Side-chain replacements in a minibinder against a putative pterin-4-alpha-carbinolamine dehydratase

The binder covered a mostly helical surface of a putative pterin-4-alpha-carbinolamine dehydratase from Actinomycetes. Alanines, glycines and leucines lay there among charged side chains, next to the target's N-terminal loop.

Target sequence: MSKRTLLTEDEIAAGLAALPDWQREGGAIRRTAETADFRTAIRVVDQVAEAAEELDHHPDIDIRWRTLTFVLSTHSAGGLTGLDLTMAARIDRSLREA

Starting design, a 69-residue minibinder: GPPPIPADELSPEEREAVDGEREAAYRFRDRYREELRRAGGDDPETRELLEIFERAAEWFERRYPPRRQ

The two are predicted to dock like this:
Amino acid sequence: MSKRTLLTEDEIAAGLAALPDWQREGGAIRRTAETADFRTAIRVVDQVAEAAEELDHHPDIDIRWRTLTFVLSTHSAGGLTGLDLTMAARIDRSLREA
Amino acid sequence: GPPPIPADELSPEEREAVDGEREAAYRFRDRYREELRRAGGDDPETRELLEIFERAAEWFERRYPPRRQ
Repeated sequence: MSKRTLLTEDEIAAGLAALPDWQREGGAIRRTAETADFRTAIRVVDQVAEAAEELDHHPDIDIRWRTLTFVLSTHSAGGLTGLDLTMAARIDRSLREA
Repeated sequence: GPPPIPADELSPEEREAVDGEREAAYRFRDRYREELRRAGGDDPETRELLEIFERAAEWFERRYPPRRQ
């Protein structure tokens, strides 16, 4: 199965049960998190950037002091794909280890 | 987000949705297991998807187990 194939609604709902800090917003998923301080927020962003390059799949990132917001979608597919779920799990790991 | 609804408080519509989501978690877990097996275990992206759906399946079995059990 191609990782860039659109997920079905059931697949999205099932996957998000394992990613409870992520919320569905239309054709995208979003997570907002606070880190201990601004330097930690930047360190998380750097780790996420490395993971995004490895997967060749990049989130939108909003940095407001120590509050980070990540948005994922696969624009070329017109919605959510396995790459969005995989990248969400990688972002979760970076936030957990921070 | 709000806490998950206890299994004994689900409406009929909510129960149908939960059953569908649980079965989807099983279906996709099994699909990614097979895909990873066919790849000889050397597909990190598929392994990560499998782990996601394994976690989802475990969550449903703990919170909303199939009623036939």

The binder's first helix ran along target D10, E11 and A13 and reached M1 and K3. Its second helix covered target A14, G15, A17 and A18, along with the helical face from G82 to R90. All structures came from computation, as did every verdict on whether binding rose, fell or held, and none was measured. Each step modified the parent sequence, meaning the best design up to that point.

Step 1. A7P changed a binder loop residue with no steady target contact, and W59Y changed a second-helix tryptophan that rested on target A17. Computed binding went up, and both replacements entered the parent sequence. P7 stayed uninvolved, while Y59 kept the contact with A17. A smaller aromatic ring may suffice to cover an alanine, or proline may have stiffened the loop, but the unchanged contacts did not explain the gain.

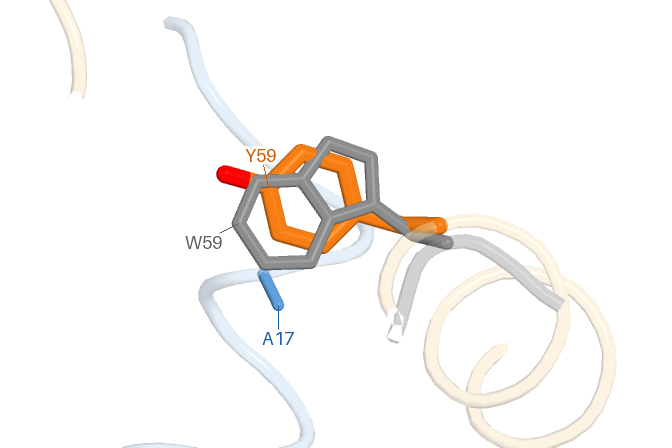
W59Y beside target A17, with the old side chain gray, the new one orange and target residues blue. These views use one predicted model apiece and draw its polar contacts as dashes; the text follows the consensus of the predictions, so the two can differ.

Step 2. E21N replaced a first-helix glutamate lying against target A13, and L49G removed a second-helix side chain that touched target K3 and G82. The pair was predicted to be strongly deleterious and was dropped. The binder could not be placed with confidence. Glycine leaves a gap and tends to destabilize helices, making L49G the likelier cause, although it was not tested alone.

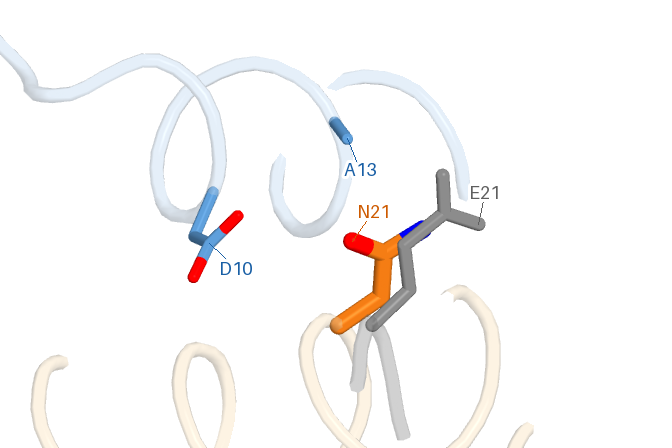
E21N near target D10 and A13.

Step 3. L49Y put an aromatic ring where leucine met target K3 and G82, while F60V removed one from target A17. By the model, the variant was far less likely to bind, so the parent sequence stood. No reliable complex emerged. Tyrosine may have crowded the target backbone near G82, and valine may have fallen short of A17.

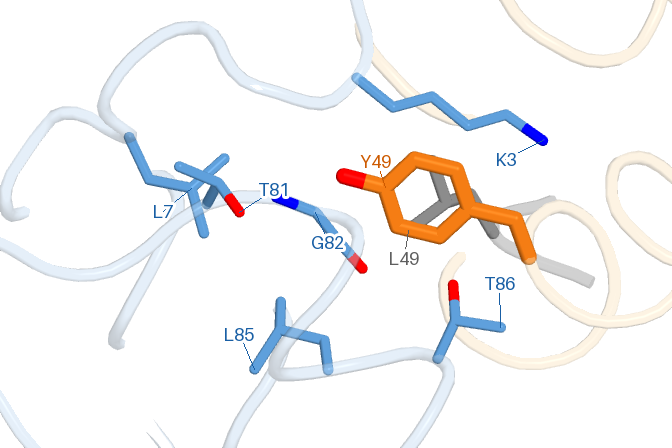
L49Y among target K3, L7, G82, L85 and T86.

Step 4. A25W enlarged a first-helix alanine that grazed target A14, and T46L replaced a second-helix threonine hydrogen-bonded to target K3. Computed binding fell sharply, and neither replacement was kept. The bound arrangement became uncertain. Leucine has no hydroxyl to accept a hydrogen bond from lysine, and tryptophan may not have fitted in an alanine's space.

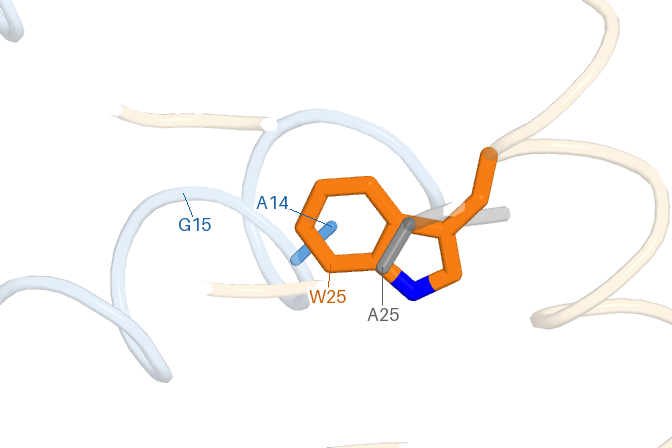
A25W beside target A14 and G15.

Step 5. A25T altered the same alanine at the edge of target A14, while D43N neutralized a loop aspartate that formed a salt bridge with target K3. Together they were predicted to be very harmful and were set aside. The model gave no dependable placement. Asparagine resembles aspartate in shape, which suggests that the charge mattered, though a branched threonine could also have disturbed the helix.

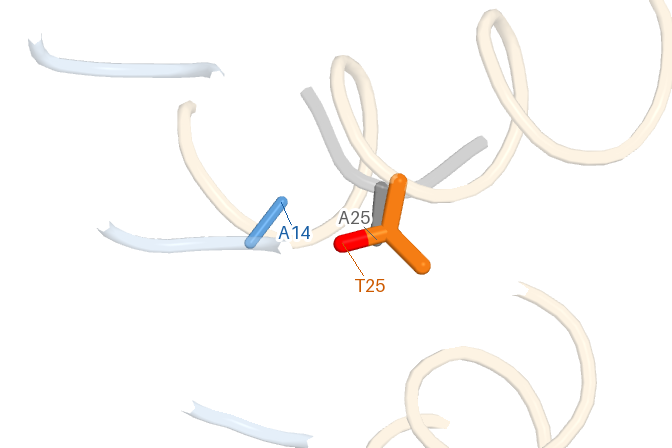
A25T next to target A14.

Step 6. I52E replaced a second-helix isoleucine nestled against target L85 and A89. R55V replaced an arginine, one turn along, that lay on target A18 and hydrogen-bonded to its backbone. Computed binding dropped steeply, leaving the parent sequence unchanged. New contacts could not be assigned reliably. Burying a carboxylate against nonpolar residues was probably costly, and valine's side chain cannot supply arginine's hydrogen bond.

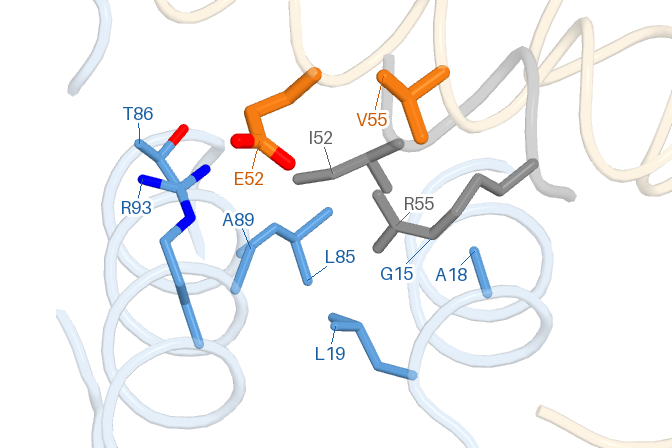
I52E and R55V with target A18, L19, L85, A89 and R93.

Step 7. I52N made the residue facing target L85 and A89 polar, and A56F enlarged a second-helix alanine that only brushed target A14, A17 and A18. The model rated this variant much less likely to bind, and it was discarded. Its position on the target was unresolved. Lost nonpolar contact at position 52 would fit this step and the previous one, but phenylalanine may also have wedged the helices apart.

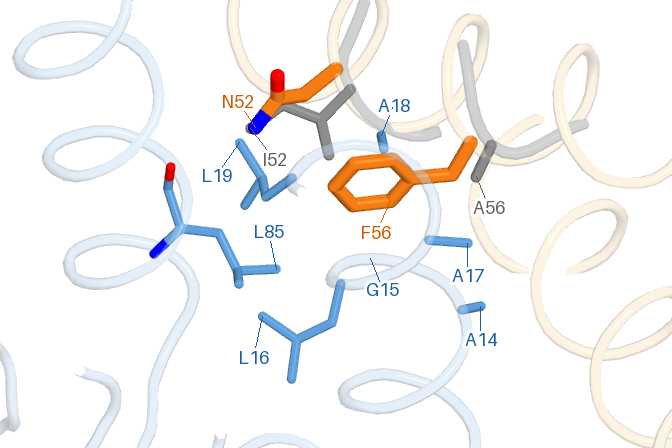
I52N and A56F, laid onto the earlier design's pose, with target A14, G15, A17, A18 and L85.

Step 8. E35H changed a first-helix glutamate that, in this parent sequence, had only slight contact with target M1 and K3. R55Y changed the arginine bonded to the backbone of target A18. The combination was predicted to be highly deleterious and was not retained. H35 lay against M1 and Y55 against A18, but the backbone hydrogen bond was gone, as was the one from binder T46 to target K3. Ring contacts apparently did not make up for those polar bonds.

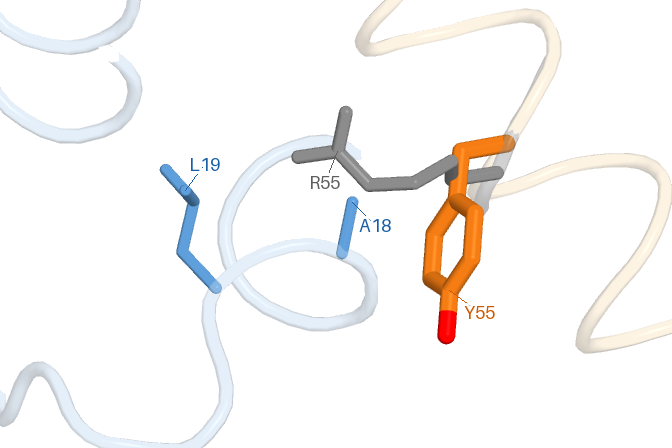
R55Y beside target A18 and L19.

Step 9. L49H replaced the leucine at target K3 and G82, and F53L replaced a second-helix phenylalanine spanning target E11, A14, G15 and L85. A large fall in computed binding left the parent sequence in place. No convincing bound structure was found. Histidine may have been too polar for its site, and leucine may have covered the small A14 and G15 less well than a flat ring.

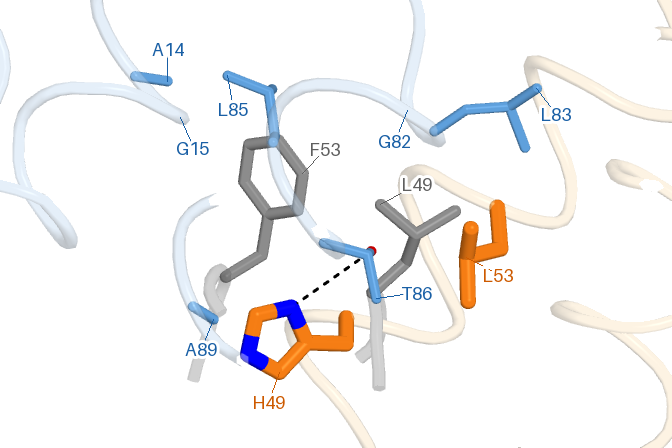
L49H and F53L facing target A14, G15, G82 and L85.

Step 10. E21K reversed the charge of the residue on target A13, and D43L replaced the aspartate paired with target K3. Computed binding went down, and the pair was dropped. K21 still touched A13, but L43 made no steady contact, and binder E45 also lost touch with K3. A loosened hold on that lysine was the likeliest explanation, though an effect of K21 could not be excluded.

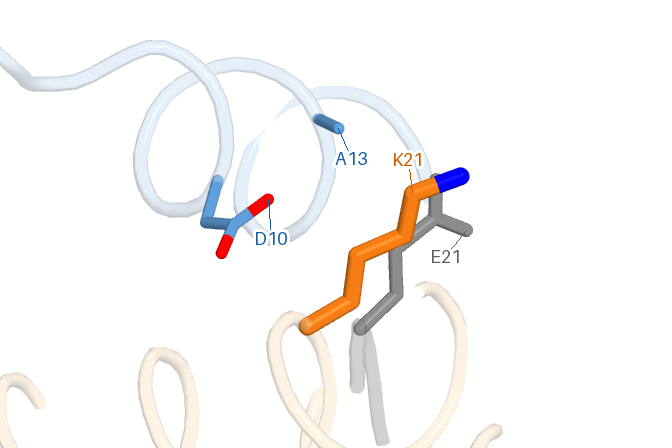
E21K near target D10 and A13.

Step 11. E48R replaced a second-helix glutamate that touched target T86 and formed a salt bridge with R90, while L49M replaced the leucine at target K3 and G82. The prediction was that they were severely harmful, and neither was carried forward. The model could not settle on a complex. Repulsion between the new arginine and target R90 was a plausible cause, so tolerance for the milder methionine remained unknown.

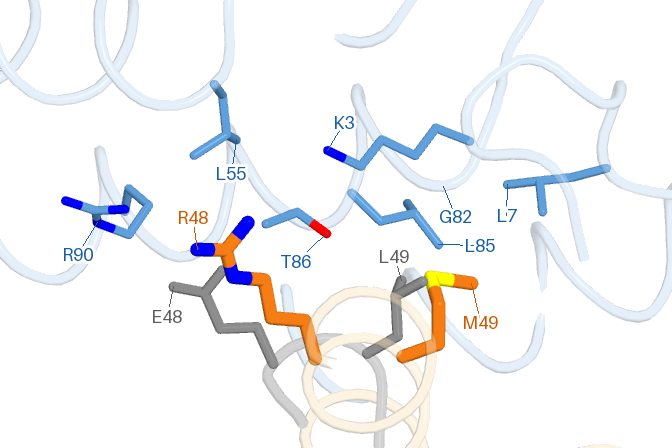
E48R and L49M with target K3, G82, T86 and R90.

Step 12. L49Y again replaced the leucine at target K3 and G82, now joined by I52L at the contact with target L85 and A89. Binding became far less likely, by the model, and the parent sequence stayed. No trustworthy placement resulted. Both variants with Y49 had now fared badly, consistent with crowding, although the different branching of leucine at position 52 could have contributed.

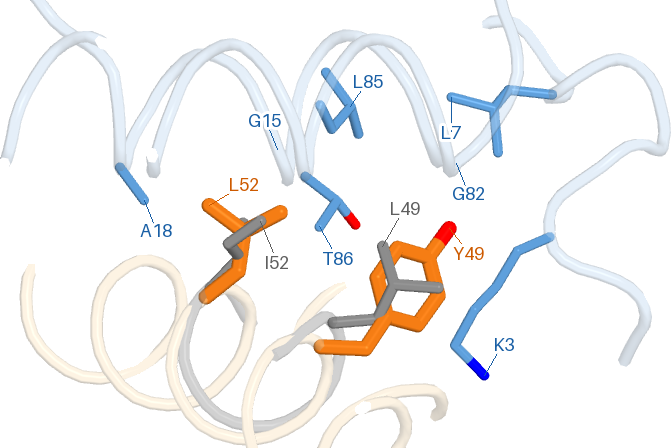
L49Y and I52L among target K3, G15, A18, G82 and L85.

Step 13. G20R added a side chain at a first-helix position with no steady target contact, and E21P replaced the neighboring glutamate on target A13. The pair was predicted to be beneficial and joined the parent sequence. R20 lay against target D10 and formed a salt bridge with it, while P21 touched both A13 and A14. The new charge pair and wider nonpolar contact may have outweighed proline's usual cost in a helix, but their shares were not separated.

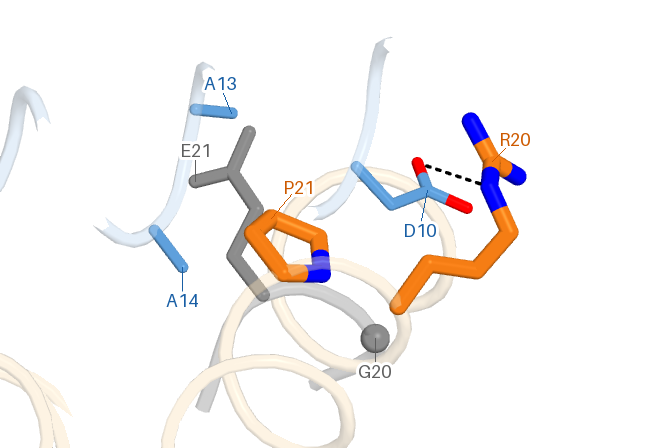
G20R and E21P beside target D10, A13 and A14.

Step 14. E23A shortened a first-helix glutamate that had no lasting contact with the target. It was predicted to be about neutral, and the parent sequence kept E23. The alanine made no steady contact either, suggesting that this side chain mattered little to the interface.

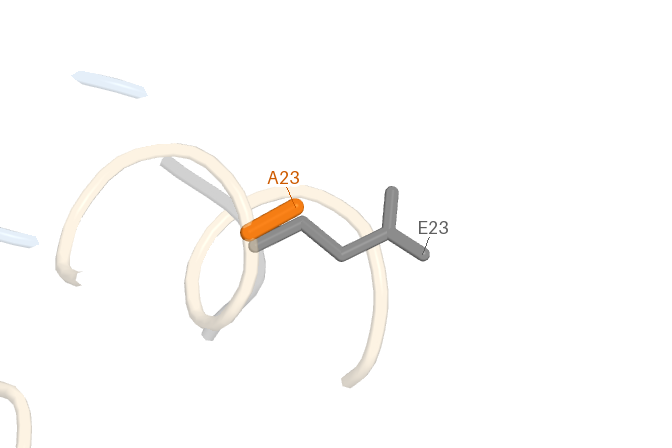
E23A, with no target residue near enough to be drawn.

Step 15. E35D shortened a glutamate that, in the current parent sequence, formed a salt bridge with target K3, and F60N replaced the phenylalanine on target A17. Computed binding went far down, and both were rejected. The binding geometry was left in doubt. Aspartate may not have reached the lysine, and asparagine offers little nonpolar surface to an alanine.

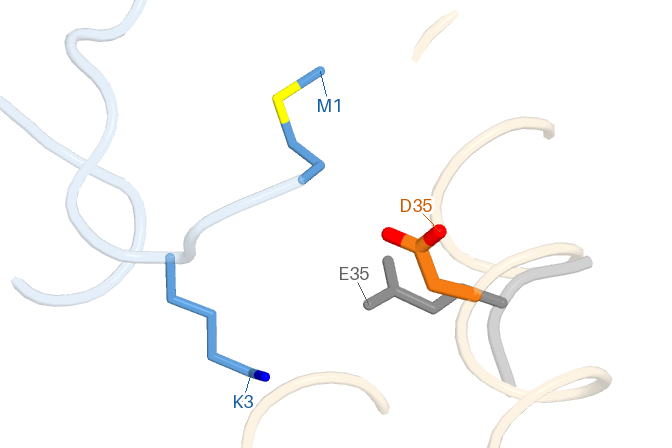
E35D near target M1 and K3.

Step 16. R20Y replaced the arginine paired with target D10, and P21A replaced the proline on target A13 and A14. This variant was predicted to be much less likely to bind and was not adopted. It had no well-defined position on the target. Tyrosine cannot form the salt bridge, but earlier parent sequences had managed without one, so its bulk or the loss of proline may also have counted.

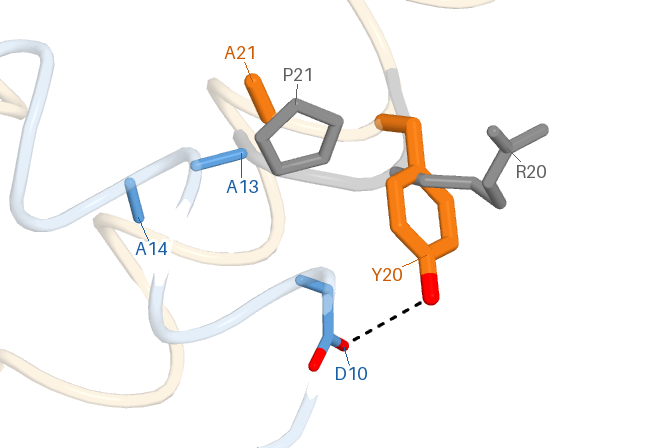
R20Y and P21A beside target D10, A13 and A14.

Step 17. F28M replaced a first-helix phenylalanine that touched target M1, L7 and E11. It was predicted to be helpful and was taken into the parent sequence. M28 kept the contacts with M1 and E11 but not L7. The gain belonged to this replacement alone, yet the contacts did not account for it. A flexible side chain may simply have fitted more easily beside the target's N-terminal loop.

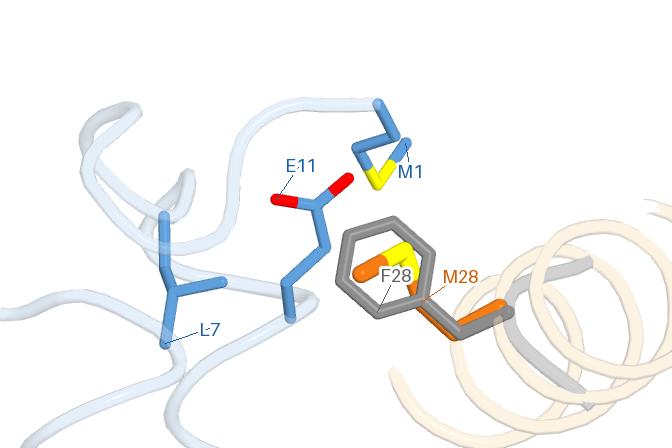
F28M with target M1, L7 and E11.

The best design was the one from step 17, carrying A7P, G20R, E21P, F28M and W59Y. By the model, it was far more likely to bind than the starting design, and its interface was predicted with confidence.

Final sequence: GPPPIPPDELSPEEREAVDRPREAAYRMRDRYREELRRAGGDDPETRELLEIFERAAEYFERRYPPRRQ

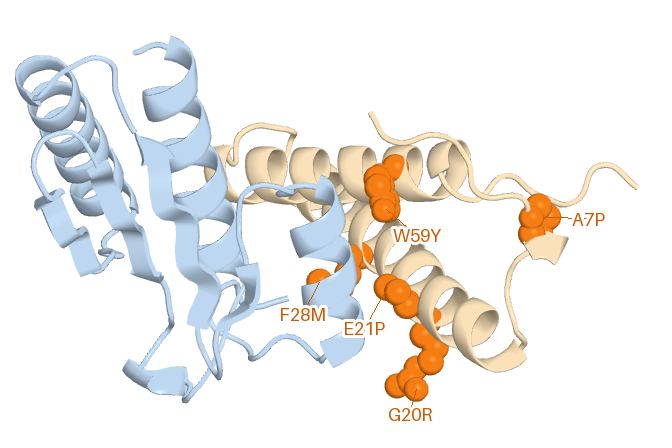
The whole final complex, with the target pale blue, the binder pale orange and side chains that differ from the start as orange spheres.

The predictions favored a nonpolar center on the binder's second helix: L49 against target K3 and G82, I52 against L85 and A89, and F53 across A14, G15 and L85. Aromatic rings at binder positions 59 and 60 covered target A17. On the first helix, the favored design had proline at position 21 over target A13 and A14, and a flexible methionine at position 28 beside target M1 and E11.

Around that center, the predictions favored complementary charges and hydrogen bonds. Target K3 was held by the binder's acidic E35 and D43 and by T46. Binder E48 paired with target R90 and R93, binder R20 paired with target D10, and binder R55 bonded to the backbone of target A18.

Every predicted loss came from two replacements made together, so the cautions for individual positions remained inferences. The predictions argued against polar residues at binder positions 49, 52 and 60, glycine or tyrosine at 49, large rings at 25 and 56, and removal of the rings at 53 and 60. They also disfavored weakening the partners of target K3, reversing the charge at binder position 48, or giving up the arginines at 20 and 55.